Side-chain swaps in a minibinder against a DUF4325 protein

The target is a bacterial DUF4325 domain-containing protein: MIYDIYSLIGENCMTPNDGQKIYHKIHPQLVAGRPVELDFSKVKIFASPFFNFAIGQLLRDIQPNELNCLLKVSNLNLVGQQVLKQVIENSKRYYSDDQIREAIDAVMREQAESV

The starting binder is an 88-residue minibinder: SMEEVIKKGVDAMEKILKKAEENDHDGKGEYVKKMLRQLISFLKGSKTEPRVRFILFMILNLANDIKNLLPRYRELADELIKIIEDYN

Backbone model:
Amino acid sequence: MIYDIYSLIGENCMTPNDGQKIYHKIHPQLVAGRPVELDFSKVKIFASPFFNFAIGQLLRDIQPNELNCLLKVSNLNLVGQQVLKQVIENSKRYYSDDQIREAIDAVMREQAESV
Amino acid sequence: SMEEVIKKGVDAMEKILKKAEENDHDGKGEYVKKMLRQLISFLKGSKTEPRVRFILFMILNLANDIKNLLPRYRELADELIKIIEDYN
């Protein structure tokens, strides 16, 4: 299924809440083994909290190689590509560490609630 | 030590925040200041190493966002990144 991010979020993908909206739409599809495409056409500004919640959070319970097979991201500008790459690399490191998993859940909840 | 990285991280973020409060009043500036205030508060309130380590990861991401959104702070953001990388 293809999600038009500009239509869902707008031209600025920056916030935890917007990231959480995308996560809610795609996580059930991905866990069911269904392919998902996120189309970022017309999106101009990116910040890491959006990608942390929308995509980084998926690595909590989806293996990186499985996620690469199921999730396609298209039409990111150069900044968006750089931000997403950094988010994925860091999320792989932190979600692979069982010691901090509960802390991750708590802090992500706090950030989403403290808008 | 954990206490040392908390102090250095807070100090480095407050340095950027103070300059942004004086100079950056558009939408990008307001976003960065909001995130800095939030993560300063989170880091100051942290008592356990797992929580500190994840908050440092969030601060690392914010430092990179600052380089993209407010490039004038690139050197200060790099100092912040260095503090976090040296702890990990």

Every structure and every effect on binding described here is a computed prediction, not a measurement.

1. Problem: Does the candidate with binder swaps K47E and R53K show enhanced affinity over the start? Solution: No, predicted affinity is comparable. Binder position 47 lies in a loop and makes no lasting target contact with either charge. Position 53, on helix 3, only grazes target Y94 as arginine or lysine. The start remains the running best, on which each candidate is built until one surpasses it.

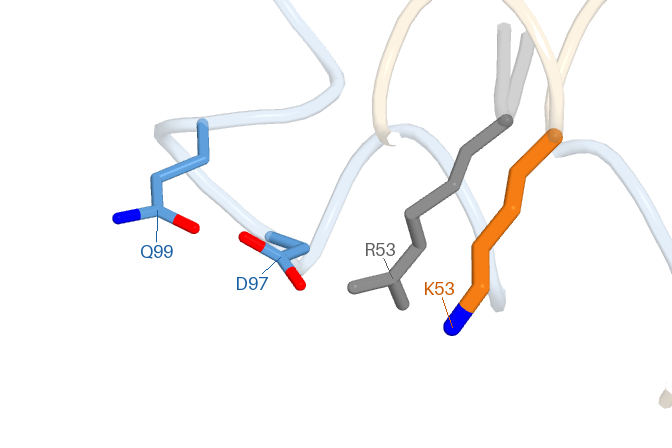
R53K near target D97 and Q99, with the old side chain gray, the new one orange and target residues blue. The close-ups each come from a single predicted structure, whose polar contacts are dashed; some don't hold up in repeat predictions, and the text doesn't count them.

2. Problem: Is F57L affinity-enhancing, affinity-reducing or affinity-neutral? Solution: Affinity-neutral, by prediction. On helix 3, the binder's F57 rests against target N90 and Y94, while leucine reaches only Y94. The ring's extra reach appears dispensable here.

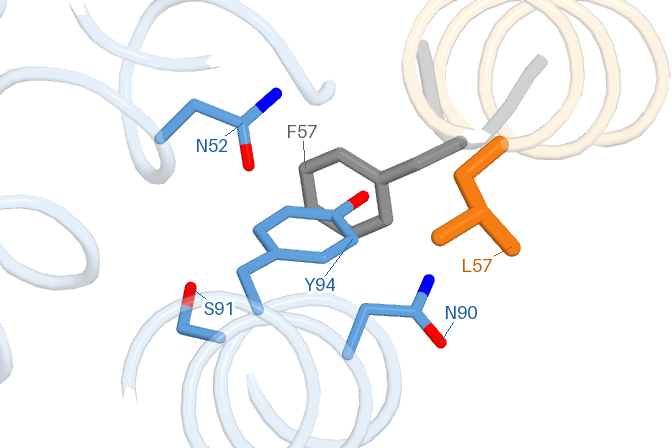
F57L beside target N52, N90, S91 and Y94.

3. Problem: What happens to binding if we go with Y31F and L69Y? Solution: Nothing really; predicted binding is roughly unchanged. Without its hydroxyl, position 31 on helix 2 gives up a hydrogen bond to the backbone of target M14, but adds packing against target P49. Tyrosine at 69 on helix 3 leaves target M14 for I45, F46 and V79, hydrogen bonding to the F46 backbone. New contacts need not bring a net gain.

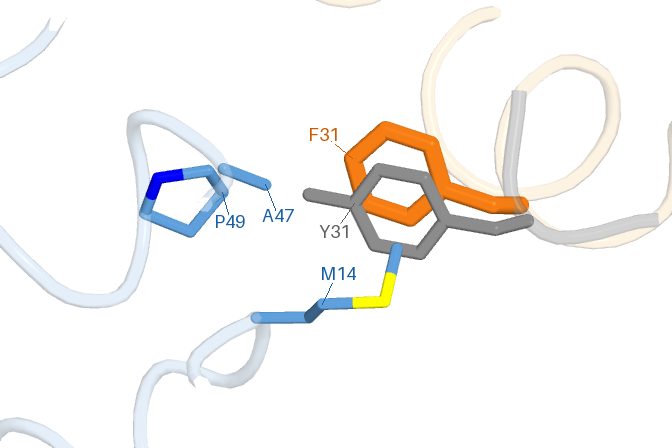
Y31F beside target M14, A47 and P49.

4. Problem: Does the candidate with R53V and F54A hold on to the target more tightly? Solution: Seemingly yes, in the model. Valine settles against target Y94 and I100, where arginine only brushed Y94. Next door on helix 3, position 54 trades a ring against target I104, V107 and M108 for a methyl against A103 and I104. Binder F57 and M58 also gain contacts, so less bulk may let the helices fit together better. Both swaps enter the running best.

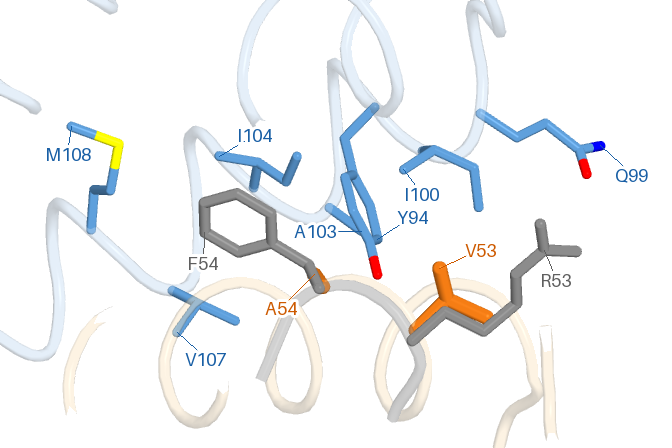
R53V and F54A among target Y94, I100, A103, I104, V107 and M108.

5. Problem: Is complex formation favoured or disfavoured by V53R? Solution: Neither; predicted formation is essentially unaffected. The restored arginine keeps valine's contact with target I100, though not Y94. Since undoing this swap costs so little, F54A probably supplies the preceding gain. The running best keeps V53.

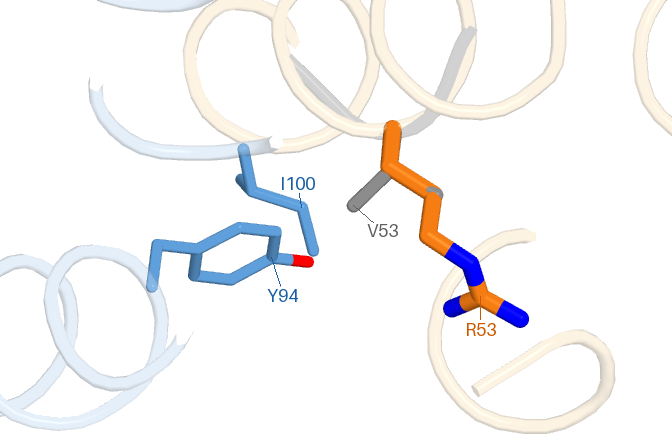
V53R beside target Y94 and I100.

6. Problem: Does the candidate with Y31T and Q38E show enhanced affinity over the running best? Solution: No, predicted affinity is diminished. Threonine retains target M14 but loses A47 and P49. Also on helix 2, Q38 hydrogen bonds to target Q111 and S114, whereas glutamate bonds to target T15 and N17. The binder shifts, and its F42 comes away from target V107, E110 and Q111. Either swap could be responsible.

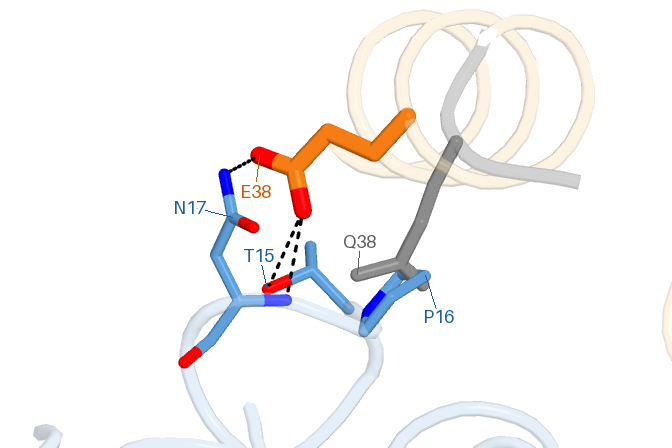
Q38E near target T15, P16 and N17, with the old binder laid onto the new pose.

7. Problem: Are F57L and M58L together affinity-enhancing, affinity-reducing or affinity-neutral? Solution: Affinity-enhancing, as computed. L57 preserves the ring's contacts with target N90, Y94 and I104. Beside it, methionine spans target V107, M108 and Q111, while leucine meets only V107. The less flexible leucine may suit this hydrophobic patch better. The earlier neutrality of F57L points toward M58L, although that comparison has F54 in place. Both swaps join the running best.

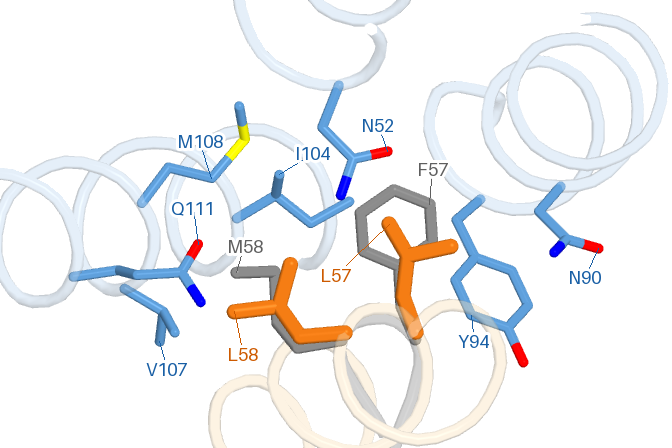
F57L and M58L among target N90, Y94, I104, V107, M108 and Q111.

8. Problem: What happens to binding if we go with N61K and D65R? Solution: Predicted binding gets far weaker. On helix 3 of the running best, N61 touches target S48 and hydrogen bonds to N90, while the binder's D65 bonds to both the side chain and backbone of target S48. Long, positive side chains probably cannot reproduce this compact polar arrangement. The candidate cannot be placed reliably on the target, so its contacts are unknown.

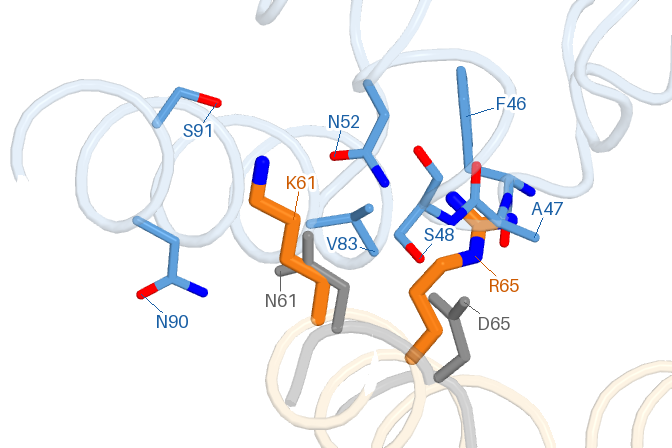
N61K and D65R laid onto the earlier pose, near target A47, S48, N52 and N90.

9. Problem: Does the F42T candidate hold on to the target more tightly? Solution: Seemingly not; its modelled grip loosens. From helix 2, F42 lies across target V107, E110 and Q111. Threonine scarcely reaches E110, and binder Q38 also loses a hydrogen bond to target Q111. A small polar group apparently leaves too much of this surface uncovered.

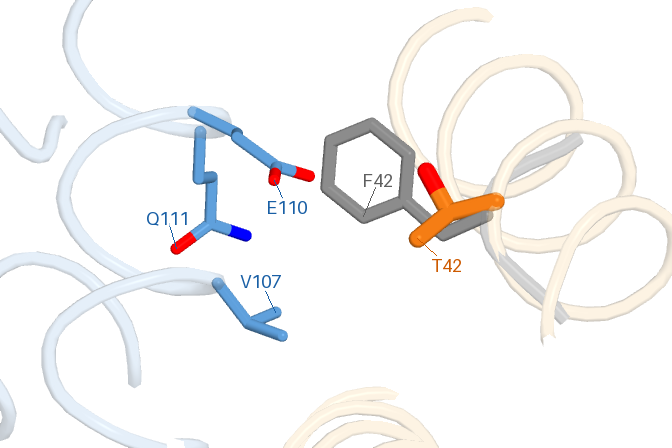
F42T beside target V107, E110 and Q111.

10. Problem: Is complex formation favoured or disfavoured by R51Y with L57F? Solution: Disfavoured, according to the prediction. Tyrosine at 51, early in helix 3, still leans on target V107 but replaces arginine's salt bridge to target E110 with a hydrogen bond. F57 keeps leucine's partners and adds target S91. The lost charge pair is the likelier cause, though it is not tested alone.

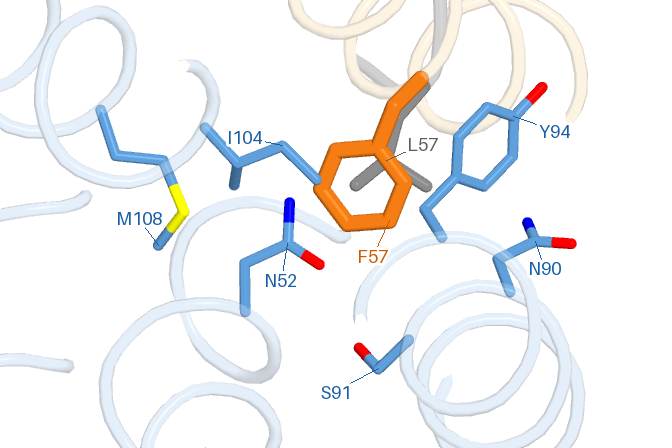
L57F among target N90, S91, Y94 and I104.

11. Problem: Does the Q38H candidate show enhanced affinity over the running best? Solution: No, computed affinity is diminished. Glutamine hydrogen bonds to target S114 and to the backbone and side chain of target Q111. Histidine merely rests against S114. Its ring can also donate and accept hydrogen bonds, but presumably lacks the amide's reach and geometry.

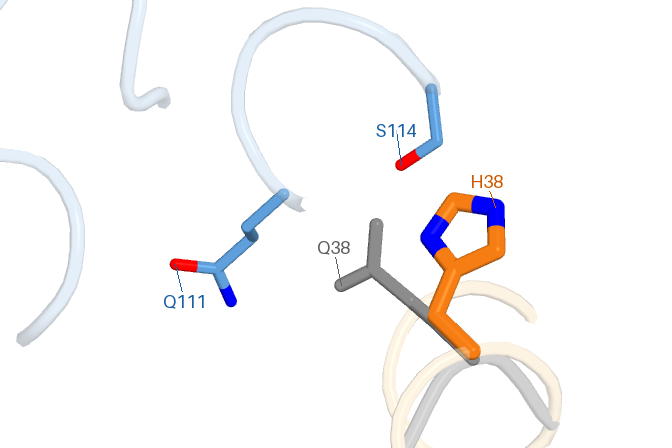
Q38H beside target Q111 and S114.

12. Problem: Is the pairing of L58V and L60V affinity-enhancing, affinity-reducing or affinity-neutral? Solution: Strongly affinity-reducing, in the model. On helix 3, L58 sits against target V107 and L60 against target N90. V58 only skims the surface, V60 has no stable partner, and binder P50, R51 and L57 each lose a contact. Valine is shorter and less favourable in helices, and either property could matter.

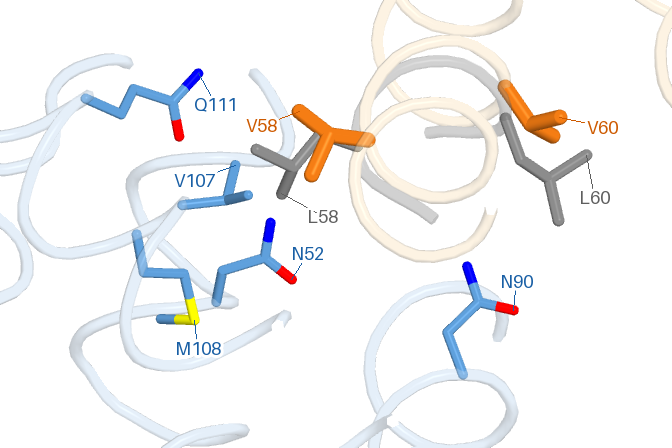
L58V and L60V near target N90, V107 and Q111.

13. Problem: What happens to binding if we go with L60H? Solution: Very little; it is expected to stay similar. Leucine's packing against target N90 gives way to glancing contact with target Q86 and N90. This tolerance hints that position 58 matters more in the double valine swap, though histidine and valine need not behave alike.

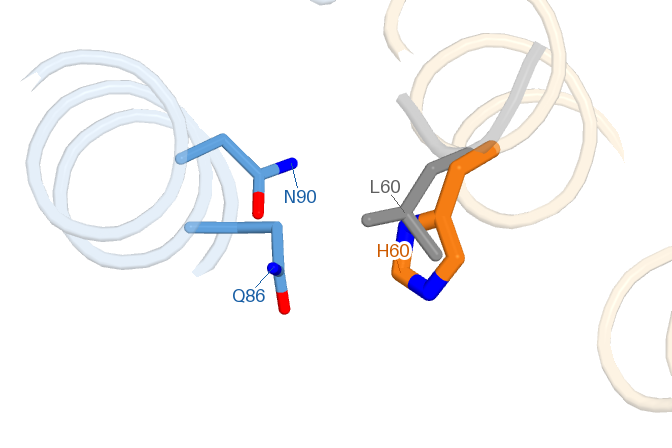
L60H beside target Q86 and N90.

14. Problem: Does the candidate with M35V and L57F hold on more tightly? Solution: Seemingly not; its predicted grip stays similar. Position 35 on helix 2 hardly meets the target with either side chain. F57 adds target N52 and S91 to leucine's contacts, while binder F42 and P50 lose some packing. Position 57 again appears to accept either hydrophobic residue.

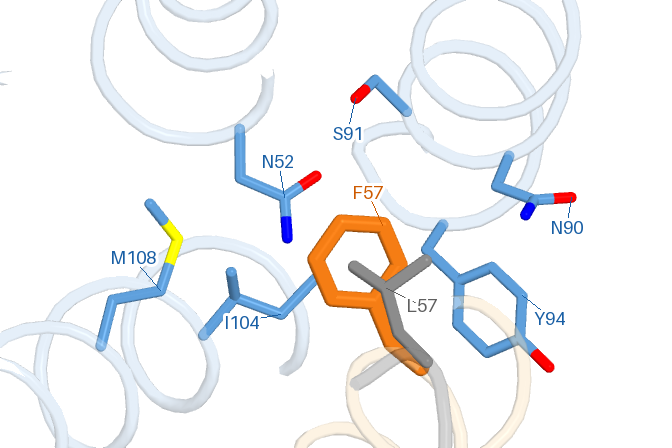
L57F among target N52, N90, S91, Y94 and I104.

15. Problem: Is complex formation favoured or disfavoured by P50A with N64Y? Solution: Disfavoured, as modelled. Proline, near the beginning of helix 3, sits against target Q99, which alanine only brushes. Further along, position 64 contacts target Q86 before and after. Binder Y31 also loses its hydrogen bond to target M14. Proline may help through packing or by shaping the helix's first turn, but the swaps are not separated.

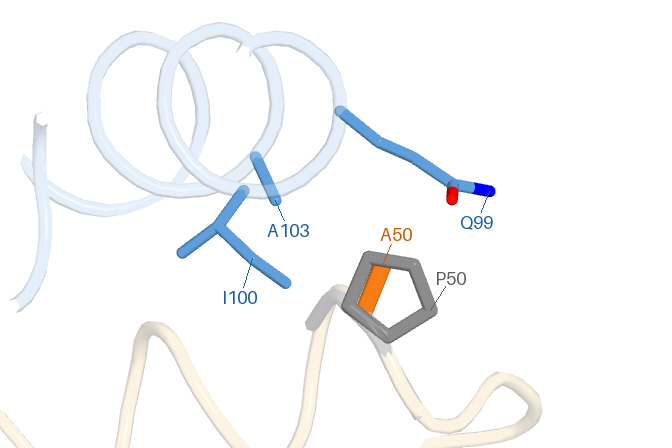
P50A near target Q99, I100 and A103.

16. Problem: Does Y31F alone give enhanced affinity over the running best? Solution: Yes, predicted affinity is enhanced. Phenylalanine forgoes the hydrogen bond to target M14, stays against M14 and A47, and gains target P49. This nonpolar patch seems to prefer a plain ring. In candidate 3, L69Y or the different background may mask the benefit. Y31F enters the running best.

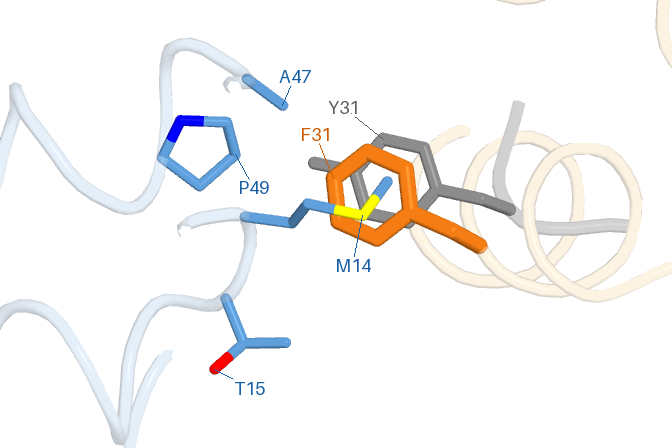
Y31F among target M14, T15, A47 and P49.

17. Problem: Are V53I and L62Y together affinity-enhancing, affinity-reducing or affinity-neutral? Solution: Affinity-reducing, by prediction. Isoleucine meets target I100 as valine does. At 62 on helix 3, leucine just grazes target S48, whereas tyrosine presses against S48 and P49 and hydrogen bonds to target Q111. Meanwhile binder Q38 loses its bonds and packing with Q111, suggesting that tyrosine displaces a more valuable partner.

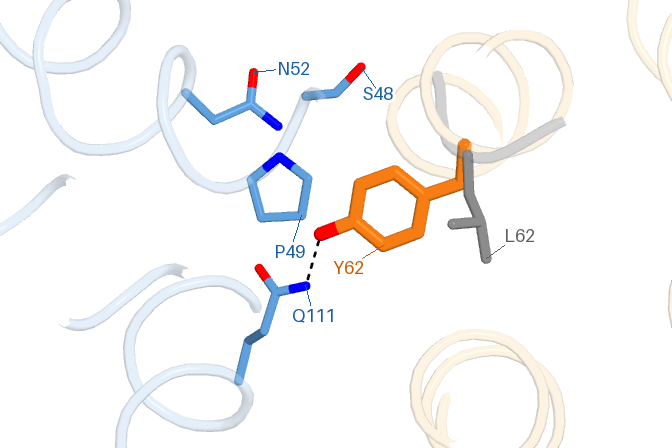
L62Y among target S48, P49, N52 and Q111.

18. Problem: What happens to binding if we go with A54G and N64Y? Solution: Computed binding is roughly unchanged. Alanine nestles against target A103 and I104, while glycine keeps only a faint contact with I104. Position 64 stays on target Q86. Avoiding bulk at 54 may therefore matter more than the methyl itself, and the tolerance of N64Y casts suspicion on P50A in candidate 15.

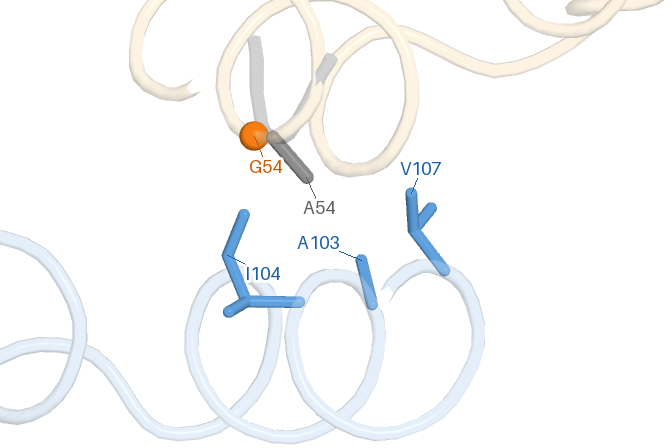
A54G beside target A103, I104 and V107.

The best design overall is candidate 16, which carries Y31F, R53V, F54A, F57L and M58L. It has a confidently modelled interface and is predicted to bind far better than the start.

Its sequence is: SMEEVIKKGVDAMEKILKKAEENDHDGKGEFVKKMLRQLISFLKGSKTEPRVVAILLLILNLANDIKNLLPRYRELADELIKIIEDYN

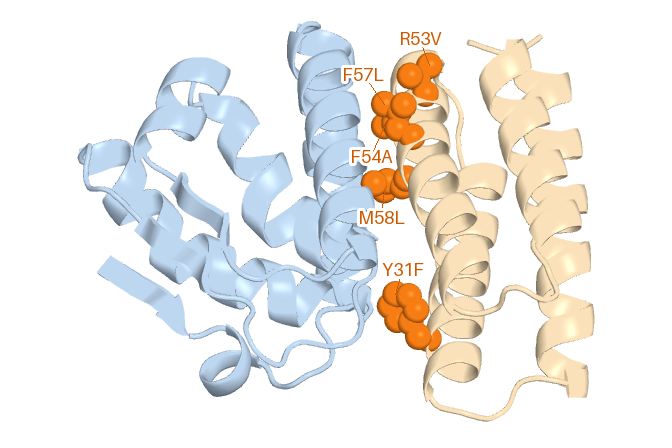
The final complex, with the target pale blue, the binder pale orange and side chains that differ from the start as orange spheres.

What, then, does this target want from a binder? On helix 2, the predictions favour phenylalanine at 31 against target M14, A47 and P49, glutamine at 38 bonding to target Q111 and S114, and phenylalanine at 42 across target V107, E110 and Q111.

On helix 3, they favour a small residue at 54 facing target A103 and I104. With less certainty, because the evidence comes from paired swaps, they also favour leucine at 58 against target V107, proline at 50, arginine at 51 paired with target E110, and the short polar N61 and D65 bonding around target S48, N52 and N90. Binder positions 53, 57, 60 and 64 each tolerate some variation.

The predictions argue against a bulky ring at 54, threonine at 42 and swaps that pull position 38 away from target Q111. The heaviest predicted penalties come from long positive side chains at 61 and 65 together, and from valines at 58 and 60 together.